User: The target is a TIGR03067 domain-containing protein from Methylocella silvestris, and the binder is an antibody Fv.

Target sequence: MGGISKKPAAGGASELEGVWKVKDSVGEEFEITLGADGTARATLDEDMSGPWTREGDAAVIVWKSGWTTKIFKEGDVYKKTAYRKGQALDTAPVNSSAAEKIG

Starting Fv: VH: EVQLLESGGGLVQPGGSLRLSCAASGFTLSDYYMAWVRQAPGKGLEWVSLLSKNNDKTYYADSVKGRFTISRDNSKNTLFLQMNRLRVEDTAVYFCVRAQNPFDLTFELWGRGTLVTVSS VL: DIQMTQSPSTLSASVGDRVTMTCRASQTVYLALAWYQQKPGKAPKLLIYQADVLQSGIPSRFSGSGSGTEFTLTISSLQPDDVATYYCQQSNNGVTFGLGTKVEIK

Predicted starting complex, target first:
């Protein structure tokens, strides 16, 4: 189920929509898909999904678990950061990995 | 009454094999990331292996990769660690552990441990 | 590999003292840092996760702080029940434990 009241990505098909390669806590790759319908899914676990929205140049995903993932550009590269439920996104993330758009 | 109970430890010669079992009660194993953590006598803690929920994706420390296999049997709610080609350096108490969530691999529930001694 | 260095290796204090121990990571682990208590012959017990979040059922005299590469566990008023070895653990990239700080009552 996507978000109830989501802003669509600006300009239709955005550079954020698509498939992102990221790393889990043990350093192994998995994929996050940012759908045009405002739904994110991940290959890490089969029930890992939630709504995502564009905030500035970042994708912000609120997973079903309540955790938040942010995918954003830092310099010339993308990063993924994770935040616990209720954590302000302008504070230090719990963890981070590189992110690479692959589709 | 959430519990993890390891068994299958013992004395084995180098090159031998053992299979550790970890029975879970009070929760469904496949709902959680499960792991093995070991502690050599008088030493600190070392992560050994991790099994994801649902997908059964497996992860191994470099020191055991190719020798150890983590698995589970959902019908018995039991986690396993198959240990082959054992070395003296594998001597440790092996703990079965449950991770708190996939976003932060901290271990909220620990079994009592089972001792594996590898000695000639 | 992220190496975790704990100090001091042994800490001796009196009942009621404020006790502080540190954990340093060889590279940033952001907030992905946990603390465990282990008593002899027992399994470790999770005290603190995500640097400063107290695990359910743990007394409020335990607290954690820090981010990045330097972290502190504090016991505000040491009790006899707190005699144990304390381990830090990072989970930003792999899982690595420190070697522990042994806390004793003098």
């Amino acid at each position: 189920m996507g978000g109830i009241s989501k802003k669509p990505a600006a300009g239709g098909a955005s550079e954020l929509e698509g498939v992102w390669k990221v790393k889990d806590s043990v350093g192994e790759e998995f994929e996050i898909t940012l759908g045009a319908d405002g739904t994110a899914r991940a290959t890490l676990d089969e029930d890992m999904s939630g709504p995502w929205t564009r905030e500035g140049d970042a994708a912000v995903i609120v997973w079903k678990s309540g955790w938040t993932t942010k995918i954003f550009k830092e310099g010339d590269v993308y990063k993924k950061t994770a935040y616990r439920k209720g954590q302000a996104l302008d504070t230090a993330p719990v963890n981070s990995s590189a992110a690479e758009k692959i589709g | 009454e959430v519990q993890l109970l390891e068994s299958g430890g013992g004395l084995v010669q180098p090159g031998g094999s053992l299979r550790l079992s970890c029975a879970a009660s009070g929760f469904t194993l496949s709902d959680y990331y499960m792991a093995w953590v070991r502690q050599a006598p008088g030493k600190g803690l070392e992560w050994v292996s991790l099994l994801s929920k649902n997908n059964d994706k497996t992860y191994y420390a470099d020191s055991v990769k190719g020798r150890f296999t983590i698995s589970r049997d959902n019908s018995k709610n039991t986690l396993f660690l198959q240990m082959n080609r054992l070395r003296v350096e594998d001597t440790a108490v092996y703990f079965c552990v449950r991770a708190q969530n996939p976003f932060d691999l901290t271990f909220e529930l620990w079994g009592r441990g089972t001792l594996v001694t590898v000695s000639s | 590999d992220i190496q975790m260095t704990q100090s001091p290796s042994t800490l001796s204090a009196s009942v009621g003292d404020r006790v502080t121990m540190t954990c340093r990571a060889s590279q940033t682990v952001y907030l992905a840092l946990a603390w465990y208590q282990q008593k002899p012959g027992k399994a470790p017990k999770l005290l603190i996760y995500q640097a400063d979040v107290l695990q359910s059922g743990i007394p409020s005299r335990f607290s954690g702080s820090g981010s990045g590469t330097e972290f502190t566990l504090t016991i505000s008023s040491l009790q006899p029940d707190d005699v144990a070895t304390y381990y830090c653990q990072q989970s930003n990239n792999g899982v690595t434990f420190g070697l522990g700080t042994k806390v004793e009552i003098k």

Where do they meet?

Reply: The site spans strands and loops, including Asp24 to Glu28, Leu44 to Met48, Trp63, Trp67, Arg84 and Ala92 to Ser96. Target residues have no prefix, while H: and L: mark the antibody's heavy and light chains, each numbered sequentially. All structures and binding outcomes here are computed, not measured.

User: Might H:P102M be expected to bind more poorly than the start?

Reply: No; it should bind better, and becomes the baseline. In CDR-H3, proline only grazes Ser25, Leu44 and Asp45. Methionine rests against Asp24 and Leu44, and its backbone hydrogen-bonds to Ser25. Its reach and freer backbone probably outweigh the loss of H:Asn101's contact with Trp67.

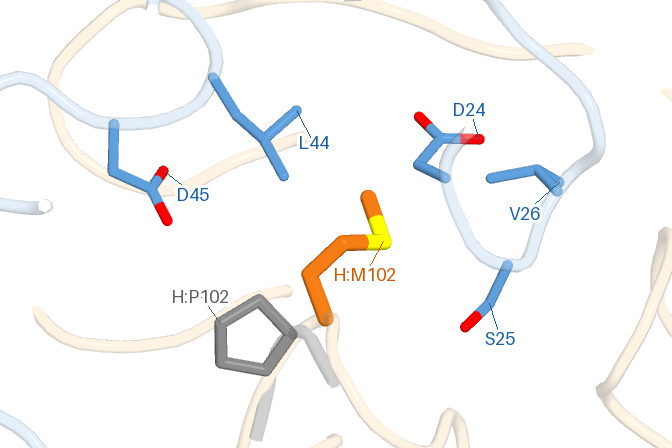
H:P102M is shown with Asp24, Ser25 and Leu44, the old side chain gray, the new one orange and the target blue. Each close-up shows one of several predicted models, with close polar atoms joined by dashes; some don't hold up in repeat predictions, and the text doesn't count them.

User: Should L:G94D go into affinity maturation?

Reply: It is optional; predicted binding is unaffected, so glycine stays. Both residues bond backbone to backbone with Ser25, an interaction that needs no side chain at this CDR-L3 position.

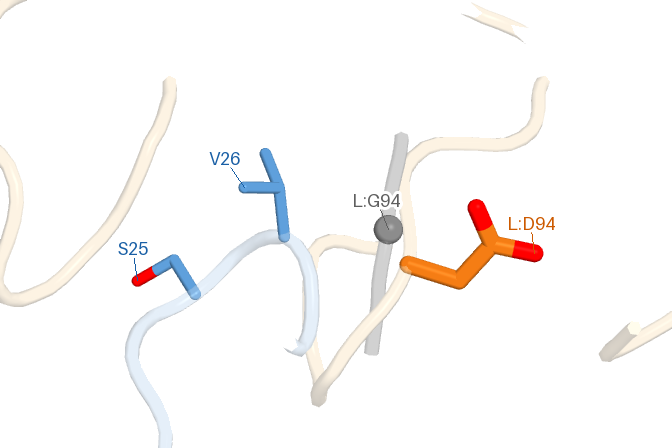
L:G94D is shown beside Ser25 and Val26.

User: How should H:Y33K+H:N55Y+L:Y30M rank against the baseline?

Reply: Far below it in predicted binding. H:Lys33 trades a hydrogen bond to Asp45 for a salt bridge, and L:Met30 keeps tyrosine's partners. However, H:Tyr55 loses the bond to Leu44's backbone, and H:Met102 loses its hold on Asp24 and Ser25. No single swap can be blamed.

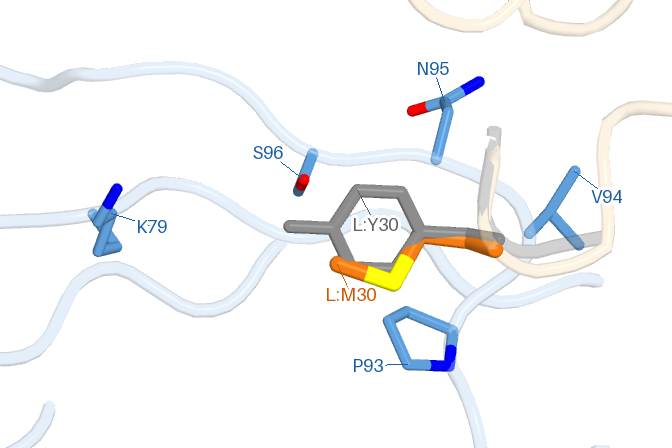
L:Y30M is shown with Pro93, Asn95 and Ser96.

User: Does H:Y33R+L:Y30E+L:G94E strengthen binding?

Reply: No, predicted binding gets much weaker. The swaps remove tyrosines that lie against Asp45 and around Pro93. This candidate cannot be placed reliably on the target, so its new contacts are unknown.

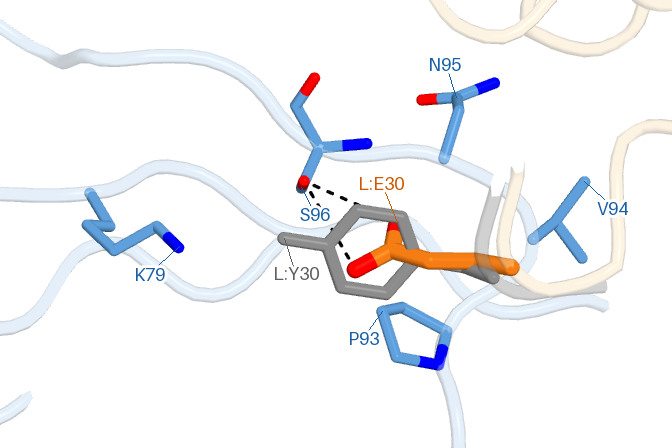
L:Y30E is shown with Lys79, Pro93 and Asn95.

User: Does H:L105V bind more tightly than the baseline?

Reply: Yes, tighter binding is predicted, and it is carried forward. In CDR-H3, leucine touches only Ser25, whereas valine also meets Val26 and bonds to Ser25 through its backbone. L:Asn93 gains a backbone bond to Ser25 too, although H:Met102 loses its own. The shorter side chain may let this target loop settle closer.

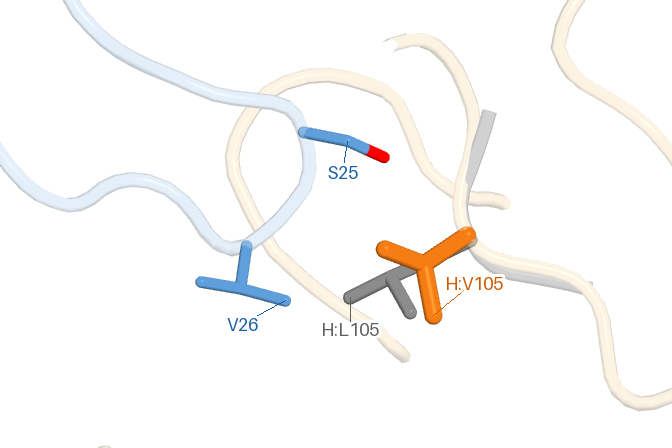
H:L105V is shown beside Ser25 and Val26.

User: Might L:N93R bind more poorly?

Reply: Yes, much poorer binding is expected. Arginine in CDR-L3 loses asparagine's backbone bond to Ser25, and H:Val105's bond to that residue goes too. The long side chain may unsettle the backbone fit.

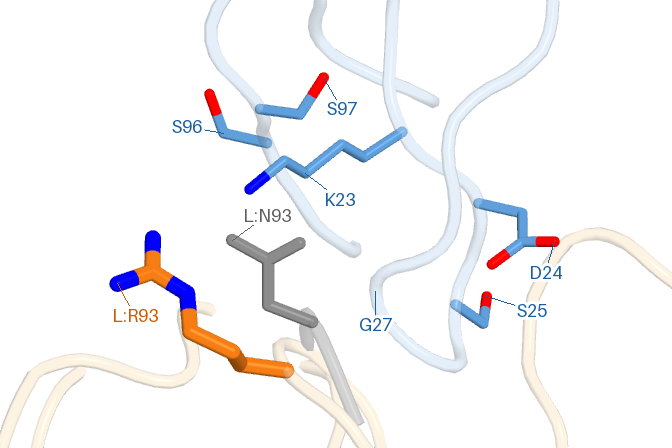
L:N93R is shown with Asp24, Ser25 and Ser96.

User: Should H:Y33N+H:M102Y+H:D104N go into affinity maturation?

Reply: No; it is predicted to undermine binding badly. H:Asn33 loses the bond to Asp45, and H:Asn104 keeps Val94 but loses Trp67. H:Tyr102 stays on Leu44, exchanging Asp24 for Asp45 and Met48. Contacts with Ser25 also thin out, so the damage may be shared.

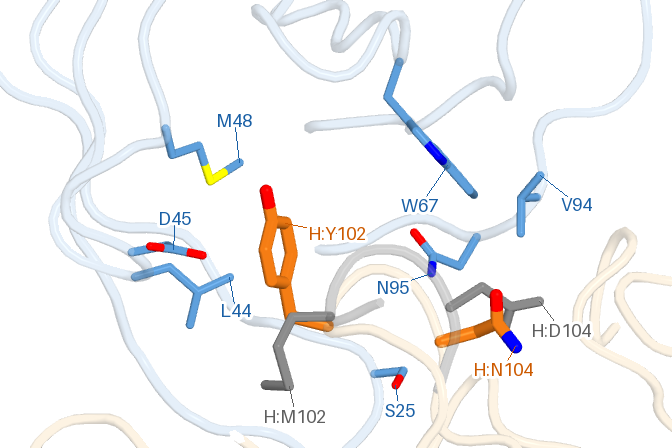
H:M102Y+H:D104N is shown with Leu44, Met48, Trp67 and Val94.

User: Where should L:N93Y rank?

Reply: Below the baseline in predicted binding. Like arginine, tyrosine gives up the backbone bond and merely brushes Ser25, which suggests that bulk is a problem even without charge.

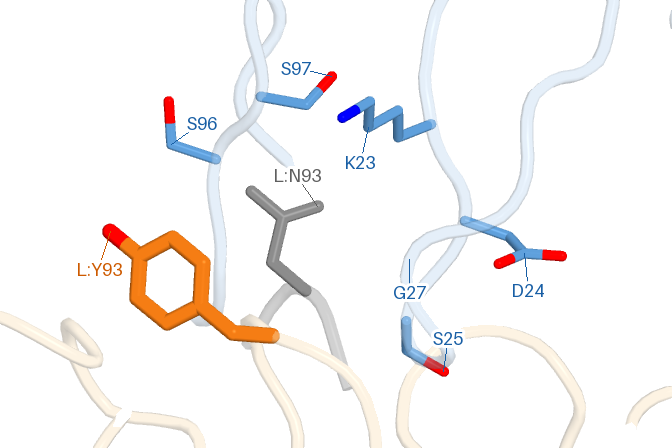
L:N93Y is shown with Ser25, Gly27 and Ser96.

User: Does H:N54Y+L:Q50M+L:V53P strengthen binding?

Reply: No, computed binding is far weaker. H:Tyr54 replaces a hydrogen bond to Asp45 with packing against Asp45 and Glu46. L:Met50 keeps glutamine's neighbours but cannot match its hydrogen bond to Arg84. L:Pro53, like valine, hardly reaches Arg84. The lost Arg84 bond or proline's constraint on CDR-L2 could matter, but neither is isolated.

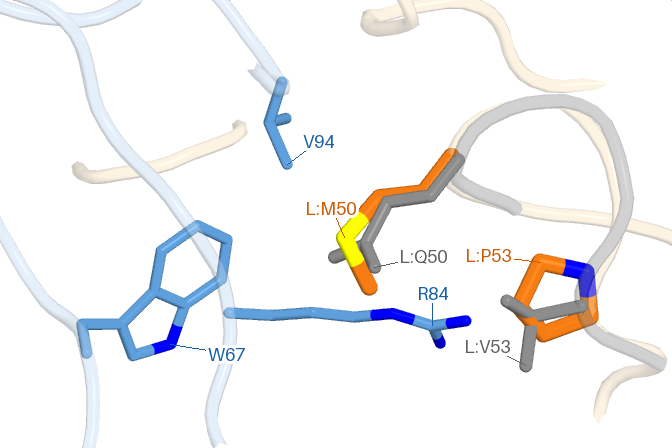
L:Q50M+L:V53P is shown with Trp67, Arg84 and Val94.

User: Does L:Y30F bind more tightly than the baseline?

Reply: No, it is expected to bind about as tightly, and tyrosine stays. Either ring in CDR-L1 covers Pro93, Asn95 and Ser96, so the hydroxyl appears dispensable.

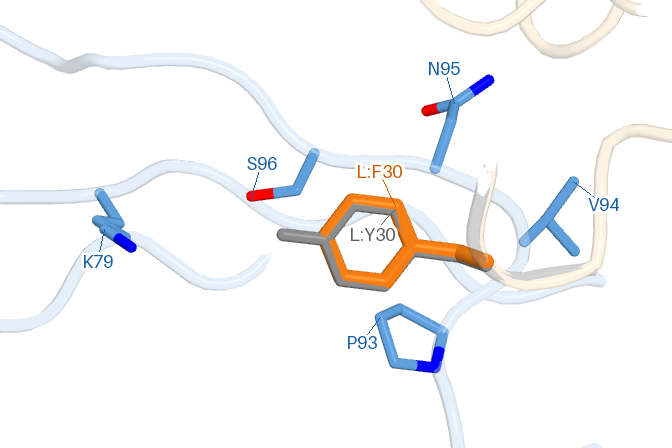
L:Y30F is shown with Pro93, Asn95 and Ser96.

User: Might H:N54L bind more poorly?

Reply: No; predicted binding is similar, and the baseline stands. Leucine in CDR-H2 gives up the hydrogen bond to Asp45 and leans on Asp47 instead.

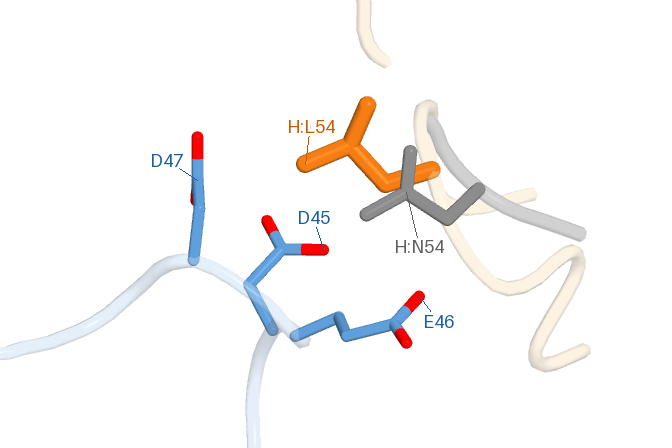
H:N54L is shown with Asp45, Glu46 and Asp47.

User: Should H:Y59N+H:D104N+L:G94F go into affinity maturation?

Reply: No; modelled binding suffers greatly. H:Asn59 loses tyrosine's packing against Val26 and Glu28, and H:Asn104 this time keeps Trp67 but loses Val94. L:Phe94 reaches Val26 but forfeits the backbone bond to Ser25. Any of these could contribute.

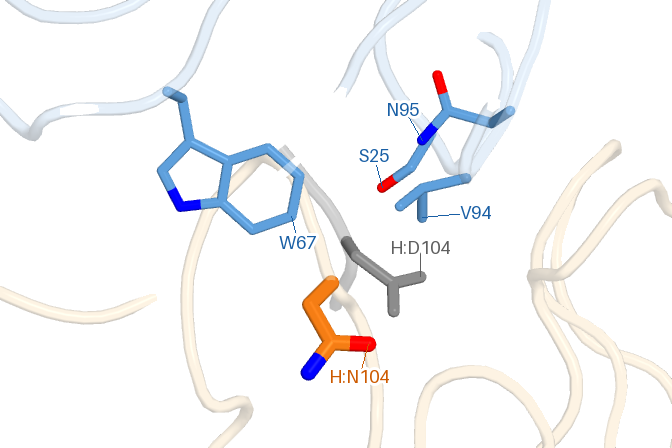
H:D104N is shown with Trp67 and Val94.

User: How should H:N54A rank?

Reply: Level with the baseline in predicted binding, so asparagine stays. Alanine loses the Asp45 bond and only skims Glu46. Together with the leucine result, this suggests that the bond contributes little.

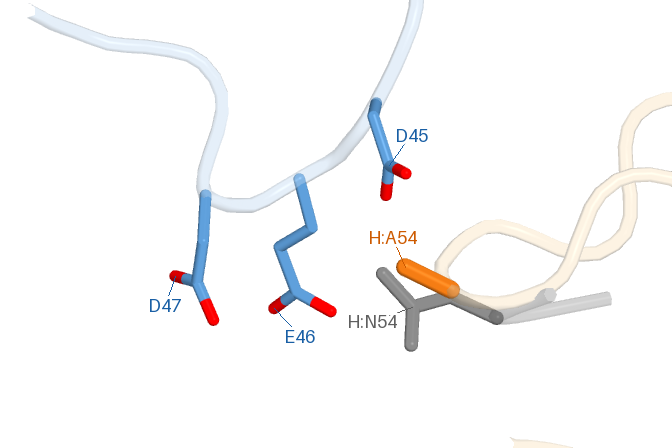
H:N54A is shown with Asp45, Glu46 and Asp47.

User: Does H:D56H+L:S91N+L:N93W strengthen binding?

Reply: No, much weaker binding is predicted. H:His56 removes a negative charge near Glu46, which ought to help, but L:Asn91, L:Trp93 and H:Val105 all lack the baseline's backbone bonds to Ser25. That fits the other bulky replacements of L:Asn93, though tryptophan's share is uncertain.

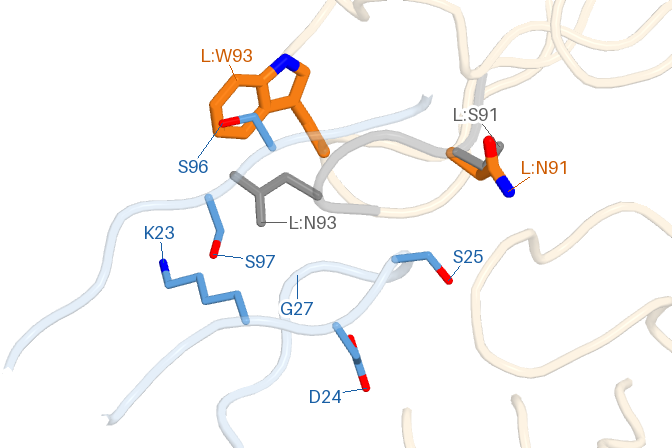
L:S91N+L:N93W is shown with Asp24, Ser25 and Ser96.

User: Does H:Y59D+H:D104G+L:L31F bind more tightly?

Reply: No, it is expected to bind far less tightly. In the baseline, H:Tyr59 meets Val26 and Glu28, H:Asp104 meets Trp67 and Val94, and L:Leu31 lies along Ala92 to Val94. The candidate has no dependable bound structure, so contacts cannot explain the drop.

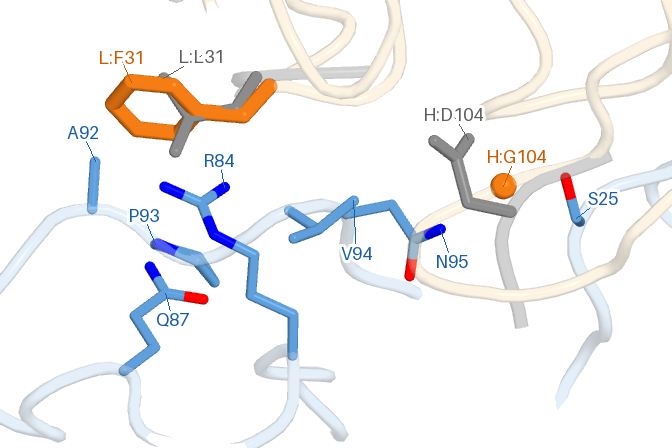
L:L31F+H:D104G is overlaid on the baseline's pose, with Ala92, Pro93 and Val94.

User: Might H:Y33F+H:Y59V+H:N101D bind more poorly?

Reply: No; it is predicted to bind better, and becomes the baseline. H:Phe33 in CDR-H1 exchanges the Asp45 hydrogen bond for nonpolar contact with Leu44. H:Val59 keeps Val26 and Glu28, while nearby H:Lys57 gains contact with Glu28. H:Asp101 stays against Trp67 and adds a hydrogen bond to it. These gains plausibly help, but the credit belongs to the set.

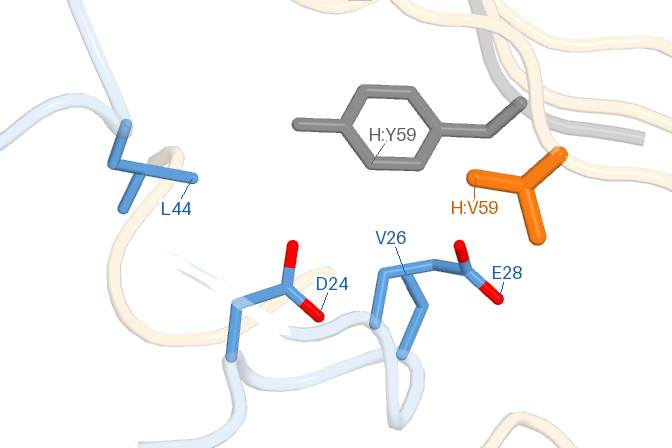
H:Y59V is shown with Val26 and Glu28.

User: Should H:D101R go into affinity maturation?

Reply: No; it is predicted to undermine binding severely. Arginine leaves Trp67 for a salt bridge with Asp24. Meanwhile H:Met102 loses Leu44 and Asp45, and H:Phe103 loses its backbone bond to Asn95. The new charge pair apparently cannot repay the disturbance to CDR-H3.

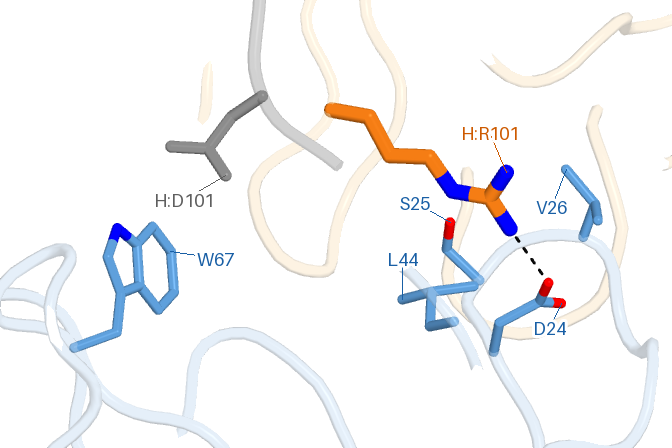
H:D101R is shown with Asp24, Leu44 and Trp67.

User: Which design comes out best?

Reply: The one carrying H:Y33F+H:Y59V+H:N101D+H:P102M+H:L105V, with the light chain unchanged. Its modelled interface is confident, and its predicted binding is far better than the start's.

Its sequence: VH: EVQLLESGGGLVQPGGSLRLSCAASGFTLSDYFMAWVRQAPGKGLEWVSLLSKNNDKTVYADSVKGRFTISRDNSKNTLFLQMNRLRVEDTAVYFCVRAQDMFDVTFELWGRGTLVTVSS VL: DIQMTQSPSTLSASVGDRVTMTCRASQTVYLALAWYQQKPGKAPKLLIYQADVLQSGIPSRFSGSGSGTEFTLTISSLQPDDVATYYCQQSNNGVTFGLGTKVEIK

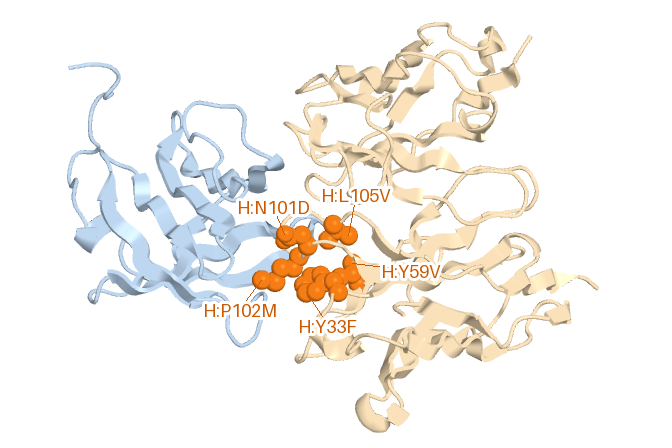
The whole complex is shown with the target pale blue, the binder pale orange and side chains that differ from the start as orange spheres.

User: What does this target want from a binder?

Reply: The predictions favor a CDR-H3 with a nonpolar core: H:Met102 against Leu44 and Met48, aromatic H:Phe103 against Met48, Trp63 and Trp67, and compact H:Val105 beside Ser25 and Val26. H:Asp101 and H:Asp104 also meet Trp67. Nonpolar H:Phe33 and H:Val59 suit Leu44 and Val26, though their benefit is seen only together with H:Asp101.

They also favor keeping backbone hydrogen bonds on both sides of the site. H:Val105, L:Ser91, L:Asn93 and L:Gly94, all modest in size, hold Ser25, while L:Leu31 and L:Ala32 pair with the stretch at Pro93 and Val94. Nearby, either tyrosine or phenylalanine serves at L:30, and polar L:Gln50 bonds to Arg84. H:54 tolerates leucine or alanine, and L:94 tolerates aspartate.

The clearest things the predictions disfavor are bulk at L:93 and arginine at H:101. Charged or small polar residues at H:33 and H:59, and replacements of H:Asp104, appear only in losing combinations, so those warnings are less certain. Despite the site's acidic residues, a new salt bridge does not appear worth losing packing and backbone bonds.